# Mutating a minibinder against a transposase

Target transposase sequence: MIRIDEIWLSTQPMDMRAGTDTALAQVLKAFGCVKPHCAYLFCNKRGHRMKVLVHDGLGIWLCARRLEQGKFHWAKIHQGETMSISVEQLQALIQGLAWQRIGQSQVVNML

Starting binder sequence: MNEVEMMYLMMGKFSGKGINEIDLDEYRYDKKNKRYVQKAIARNSRKKRTYRVILTYKDGEPEYDMKRIN

Predicted starting complex, target first:
């Protein structure tokens, strides 16, 4: 099993015709680097196709997923150009479910 | 086992085989056989080879059924 330490989402759309080299270039543009053991998520403008670029420490993987019905509830640009998400959030995201509140208390008031 | 974990498991299995692209298809839990099932299309982009993959997972044991389709 490949170890993934961090999962990052970009709000900028990706053309789903992108191959690995094009997707890698977009990761570099959006995040400034491609770190080992990190996954990078992109969606098309229509919201029904997504890609995950993974650096496994040795190389680059590109995975694609399409929803047959519904759309991915992708983060919007006003929420930031990029954001980190949890594995639990990703699991809901790829099913076309609401995910942003997963793992959050209703109010987190530390002080 | 969730679909994200199945995706990572599939990548690890095919590492070093020239497969670097995976189009995920069906993911489900088969209650009758108590196993998770992930179907995918995997590609060796360098050699232009395409495979249909079925990954099943039960009790910590992955099984792979892989068939070249082009």

None of these binders has been made or tested, and all structures and effects on binding are computed predictions.

## Val4Ile+Gly12Ile+Asn20Ile

Q: What do isoleucines at binder positions 4, 12 and 20 do?

A: They are expected to reduce affinity. In the binder's first helix, Val4 rests against target Leu90 and Gln91 and Gly12 grazes target Ile2; in its first strand, Asn20 pairs backbones with target Leu62. The mutant has no reliable bound structure, so no single mutation can be blamed.

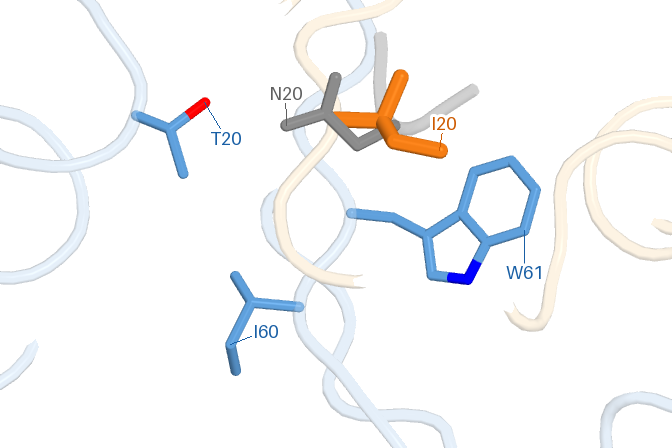
Asn20Ile, with the old side chain gray, the new one orange, and target Thr20, Ile60 and Trp61 blue. Throughout, dashed lines are the polar contacts of just the one model drawn; the text goes by what most predictions agree on, which may be fewer bonds.

## Glu3Met+Leu9Met+Asp25Glu

Q: How does the binder fare with methionines at helix positions 3 and 9 and glutamate at strand position 25?

A: The combination is predicted to be damaging. Binder Glu3 forms a salt bridge with target Arg65, Leu9 contacts target Met1, and Asp25 only brushes that arginine. Uncharged methionine cannot keep the salt bridge, a plausible cause, although the mutant's placement is uncertain.

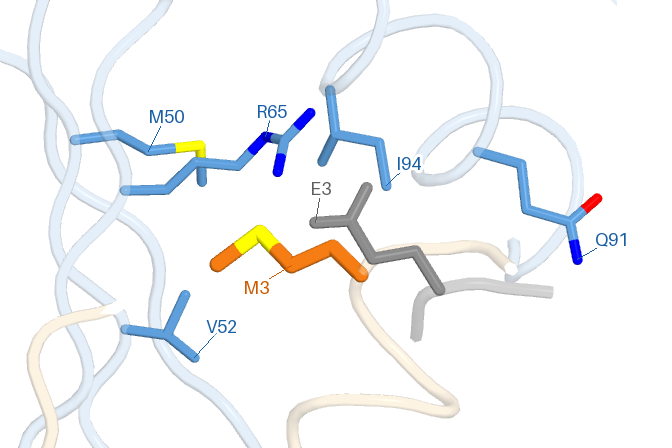
Glu3Met beside target Arg65, Gln91 and Ile94.

## Asn20Leu+Ile22Lys+Leu24Gln

Q: What if binder strand positions 20, 22 and 24 become leucine, lysine and glutamine?

A: This mutant is less likely to bind, by the model. The original residues make backbone hydrogen bonds to target Leu62 and Ala64, and Ile22 lies against target Trp61. No dependable complex emerges; polar side chains at 22 and 24 may remove hydrophobic support for the strand pairing.

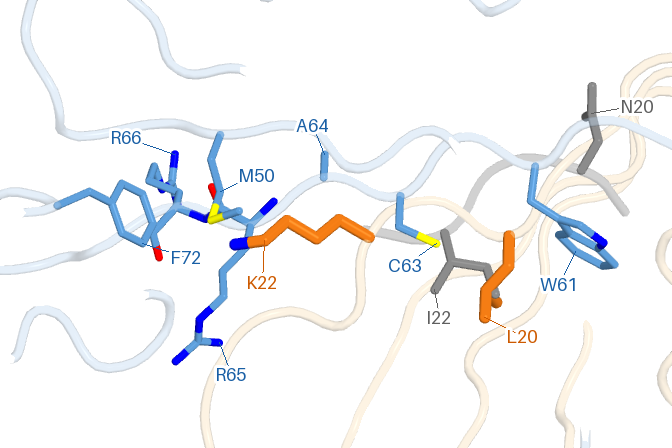
Asn20Leu and Ile22Lys overlaid on the parent's pose, with target Trp61, Cys63 and Ala64.

## Asn20Asp+Val37Ile

Q: What comes of aspartate at binder position 20 with isoleucine at 37?

A: The pair is expected to reduce affinity. Asn20 binds target Leu62 through its backbone, while Val37, in the second strand, has no lasting target contact. The mutant cannot be placed reliably, and the old contacts do not explain why.

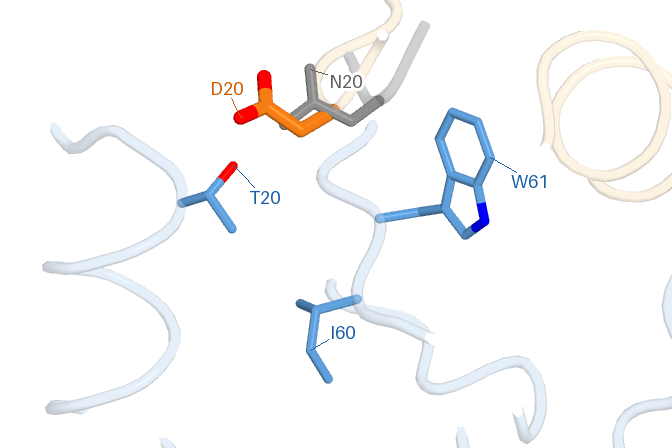
Asn20Asp near target Thr20, Ile60 and Trp61.

## Met11Tyr

Q: Can tyrosine replace Met11 in the binder helix?

A: The mutation is predicted to be damaging. Met11 fits among target Ile2, Val54, Trp61 and Cys63. A flexible, nonpolar chain probably suits this hydrophobic patch better than a rigid ring, though the model gives no trustworthy position for the tyrosine.

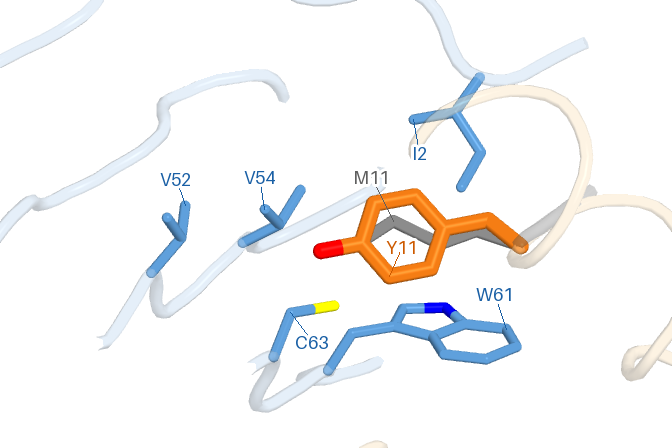
Met11Tyr among target Ile2, Val54, Trp61 and Cys63.

## Tyr8Arg+Ser15Pro+Asn20Asp

Q: What happens with arginine at binder position 8, proline at 15 and aspartate at 20?

A: By the model, binding becomes less likely. Helix residue Tyr8 leans on target Ile4, loop residue Ser15 skims target Asp56 and Trp61, and Asn20 pairs with target Leu62. The new arrangement is unresolved; a charge near Ile4 or a proline-stiffened loop could each be responsible.

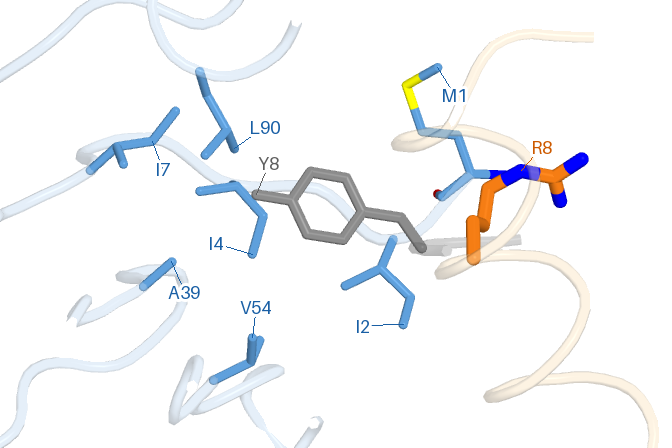
Tyr8Arg with target Met1, Ile2 and Ile4.

## Gly12Met+Phe14Tyr+Asn20Leu

Q: How do methionine at binder position 12, tyrosine at 14 and leucine at 20 perform?

A: Together they are expected to reduce affinity. In the helix, Gly12 just reaches target Ile2 and Phe14 meets target Trp61, while Asn20 pairs with target Leu62. Added bulk or lost polarity at 20 might matter, but no reliable complex is available to tell.

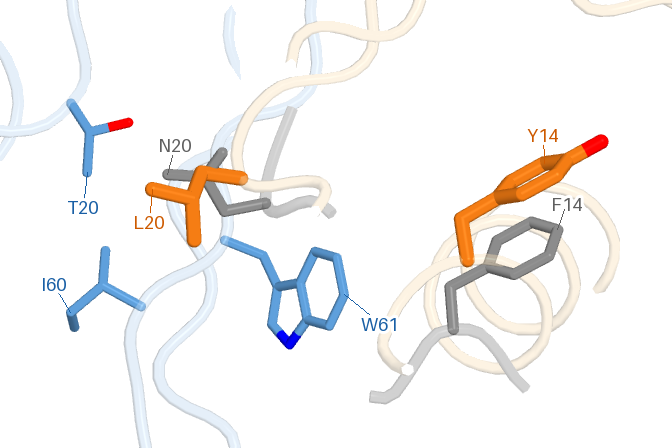
Asn20Leu and Phe14Tyr near target Thr20, Ile60 and Trp61.

## Met7Asp

Q: What does aspartate do in place of binder Met7?

A: It is predicted to be damaging. Met7 extends from the helix to target Cys63. The mutant lacks a convincing bound structure, perhaps because a short, charged side chain gives up that packing and is costly to shield from water.

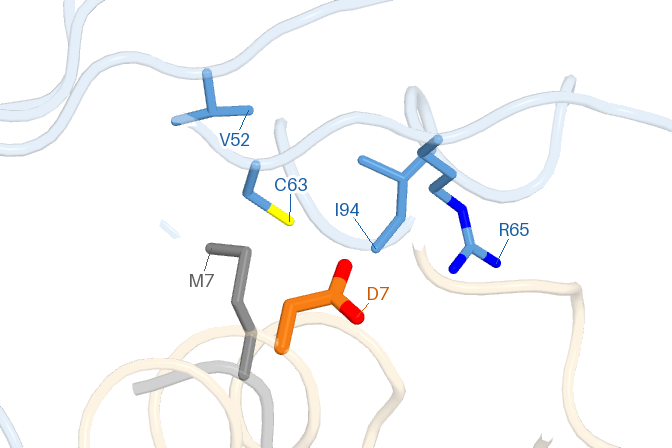
Met7Asp beside target Val52, Cys63 and Arg65.

## Asn20Gln

Q: Does lengthening binder Asn20 to glutamine matter?

A: Yes, it is expected to reduce affinity. Glutamine retains the amide and could in principle make the same backbone bond to target Leu62, yet the mutant is not placed with confidence. The extra length may be unwelcome, though that contact does not show why.

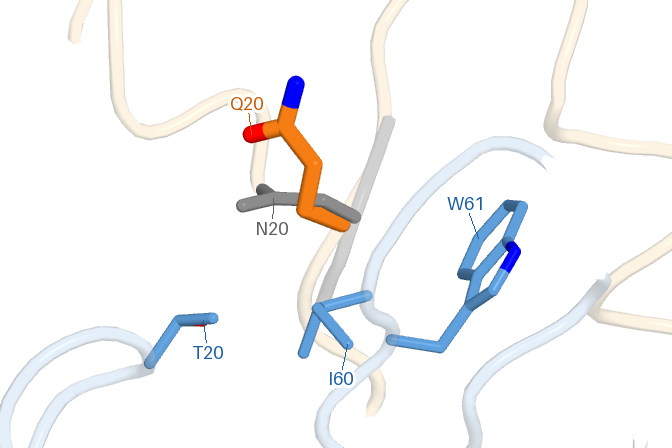
Asn20Gln near target Thr20, Ile60 and Trp61.

## Tyr8Leu+Asn20Asp

Q: What about leucine at binder position 8 with aspartate at 20?

A: This pair is expected to enhance affinity greatly, and the mutant becomes the parent sequence. Where Tyr8 contacts target Ile4, Leu8 nestles against target Met1, Ile2 and Ile4 and forms a backbone hydrogen bond with Ile2. Asp20 keeps the bond to target Leu62, and binder Asn2 gains one to target Gln91.

The smaller, aliphatic leucine may let the target's N-terminus settle against the helix. Both earlier Asn20Asp mutants fare worse, which hints at leucine's importance without isolating it.

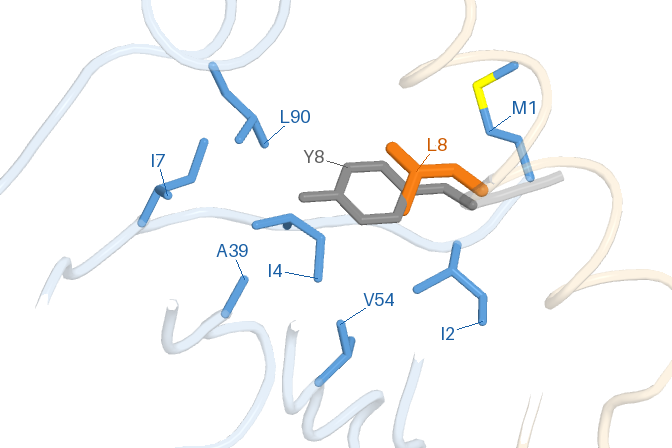
Tyr8Leu with target Met1, Ile2 and Ile4.

## Asp20Ile

Q: Can isoleucine stand in for binder Asp20?

A: The swap is predicted to be very damaging. Asp20 pairs with the backbone of target Leu62, whereas the mutant has no dependable placement. Taken with the glutamine result, this suggests that the position prefers a short, polar side chain.

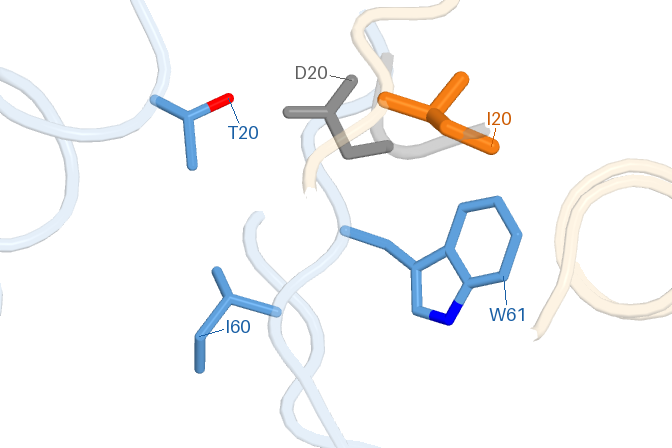
Asp20Ile near target Thr20, Ile60 and Trp61.

## Asp25Glu+Val37Ile

Q: What follows from glutamate at binder position 25 and isoleucine at 37?

A: The model finds this mutant far less likely to bind. Position 25 trades a faint contact with target Arg65 for one with Arg66, and position 37 stays out of steady contact. Binder Glu5, Met7 and Glu21 gain packing with target Met1, Val52 and Leu62 respectively, while Leu9 loses target Met1. These shifts do not explain so large a setback.

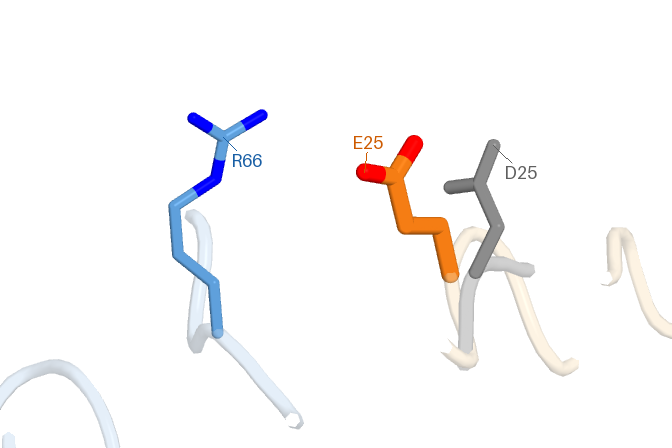
Asp25Glu beside target Arg66.

## Glu5Asp+Val37Ile+Lys48Gly

Q: How does the binder respond to aspartate at 5, isoleucine at 37 and glycine at 48?

A: The set is predicted to be highly advantageous, and all three enter the parent sequence. On the helix, the shorter Asp5 sits against target Met1, which Glu5 only grazes. Positions 37 and 48, in the second and third strands, make no steady target contact before or after.

Binder Leu24 gains packing with target Arg65, while Glu3 loses target Ile94 and Phe14 loses target Trp61. A closer fit at the target's N-terminus may help, but the credit cannot be divided.

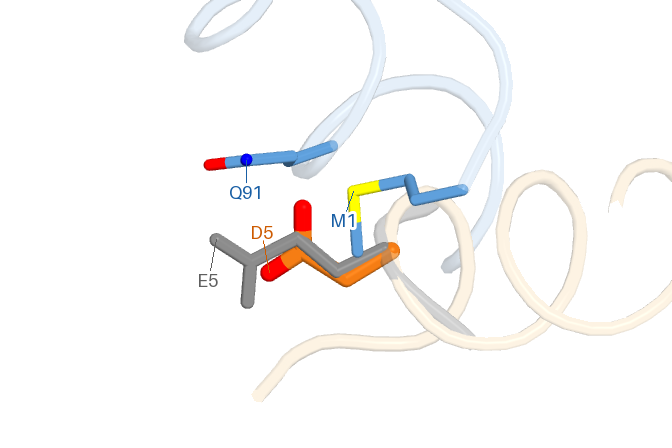
Glu5Asp with target Met1 and Gln91.

## Glu21Asp

Q: What is the effect of shortening binder Glu21 to aspartate?

A: It is expected to reduce affinity sharply. Glu21 reaches from the first strand to hydrogen-bond with target Thr20. Aspartate keeps the charge but may fall short of that partner; the mutant's structure is too uncertain to confirm this.

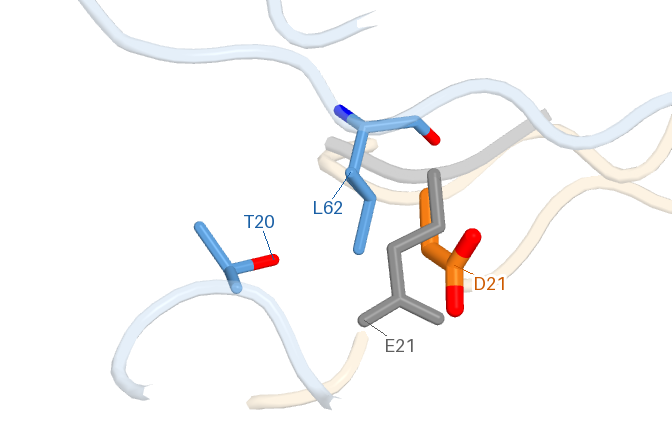
Glu21Asp beside target Thr20 and Leu62.

## Glu3Asp+Tyr27Ile

Q: What if binder Glu3 becomes aspartate and Tyr27 becomes isoleucine?

A: Binding is much less likely, by the model. Glu3 lies along target Arg65 and forms a salt bridge with it, while strand residue Tyr27 hardly meets target Gln95. No reliable complex results. The shorter acid may reach the arginine poorly, though losing the ring could also contribute.

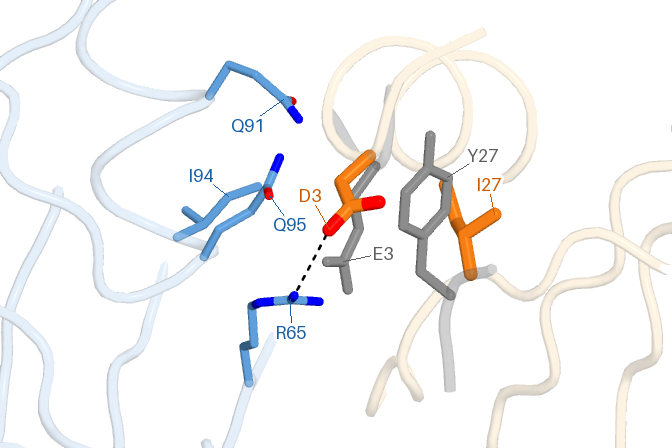
Glu3Asp and Tyr27Ile with target Arg65, Ile94 and Gln95.

## Leu8Ile+Met11Phe

Q: How do isoleucine at 8 and phenylalanine at 11 suit the binder helix?

A: They are predicted to be severely damaging. Leu8 holds target Met1, Ile2 and Ile4, and Met11 contacts target Ile2, Val54, Trp61 and Cys63. Both replacements are hydrophobic, so shape is the likelier problem: isoleucine branches near the backbone, and phenylalanine is rigid like the earlier tyrosine. Their contacts cannot be modelled reliably.

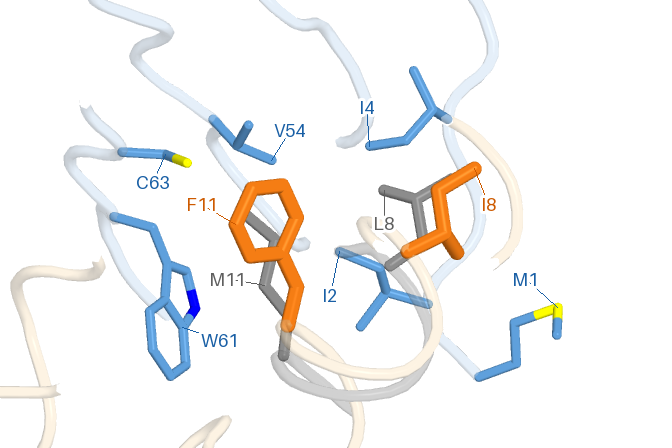
Leu8Ile and Met11Phe among target Ile2, Ile4, Val54 and Trp61.

## Leu8His+Ile22Glu

Q: What do histidine at binder position 8 and glutamate at 22 do?

A: A large reduction in affinity is expected. Leu8 engages the target's nonpolar N-terminal residues, and Ile22 covers target Trp61 and Cys63 while pairing with the target's backbone. The mutant finds no convincing placement, probably because polar groups suit one or both patches poorly.

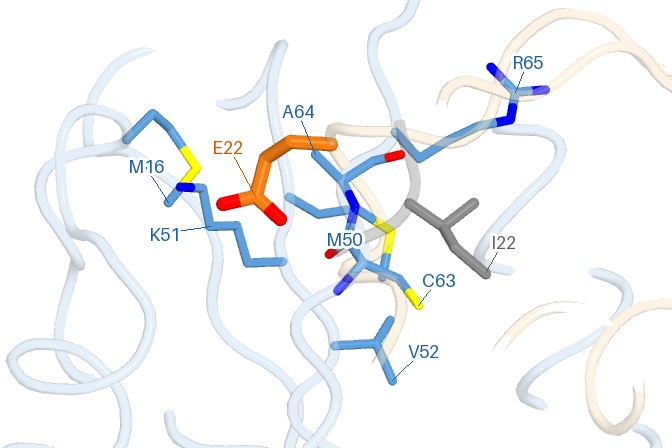
Ile22Glu overlaid on the parent's pose, with target Val52, Cys63 and Ala64.

## Ala42Leu

Q: Does leucine in place of Ala42, in the binder's second strand, make a difference?

A: It is predicted to be advantageous and joins the parent sequence. Neither residue contacts the target steadily. Elsewhere, binder Ser15 gains a hydrogen bond to target Asp56, and target Cys63 gains contact with binder Leu24 while losing Met11. The effect appears indirect, perhaps through the binder's internal packing.

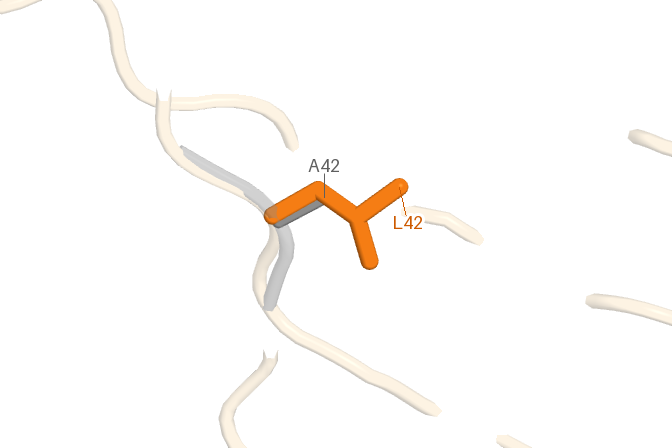
Ala42Leu, with no target residue near enough to draw.

## Leu9Arg

Q: What happens when binder Leu9 becomes arginine?

A: The mutation is expected to reduce affinity greatly. Arg9 still touches target Met1, and binder Met11 regains target Cys63. However, Glu3 loses its packing against target Arg65, and Leu24 loses both target Cys63 and Arg65. The long, charged side chain may shift the helix and loosen the interface farther away.

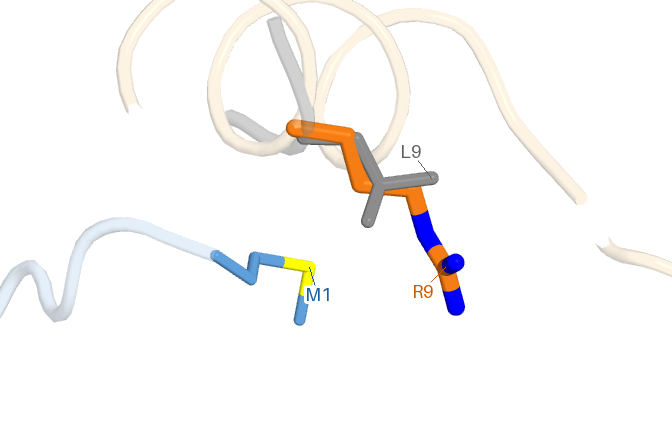
Leu9Arg beside target Met1.

## Glu5Asp+Tyr8Leu+Asn20Asp+Val37Ile+Ala42Leu+Lys48Gly

The best design overall carries these six mutations. By the model, it is far more likely to bind than the starting binder, and its interface is predicted with confidence.

Final binder sequence: MNEVDMMLLMMGKFSGKGIDEIDLDEYRYDKKNKRYIQKAILRNSRKGRTYRVILTYKDGEPEYDMKRIN

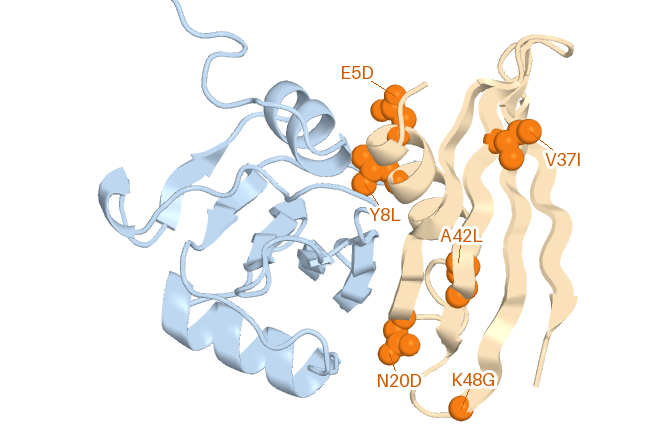
The final complex, with the target pale blue, the binder pale orange, and side chains that differ from the start as orange spheres.

## What this target wants from a binder

The predictions favor a helix that presents nonpolar side chains of the appropriate shape. Binder Leu8 meets target Met1, Ile2 and Ile4, and flexible Met11 meets target Ile2, Val54 and Trp61. Around them, Val4 contacts target Leu90, Gln91 and Ile94, Met7 contacts target Cys63, and Leu9 joins Asp5 against target Met1.

They also favor a strand paired with the backbone of target Leu62 and Ala64, with a short, polar residue at binder position 20 and hydrophobic ones at 22 and 24. Glutamate appears preferable at binder position 3, for the salt bridge to target Arg65, and at 21, although its bond to target Thr20 is not among the final contacts. Away from the interface, leucine is favored over alanine at 42.

The predictions argue against aspartate at binder position 7, arginine at 9, aromatic rings at 11, and glutamine or isoleucine at 20. Charged or polar residues at 8 and 22 also look unfavorable, though that evidence comes from combined mutations. Even conservative swaps call for caution, since a single methylene group can greatly change predicted binding.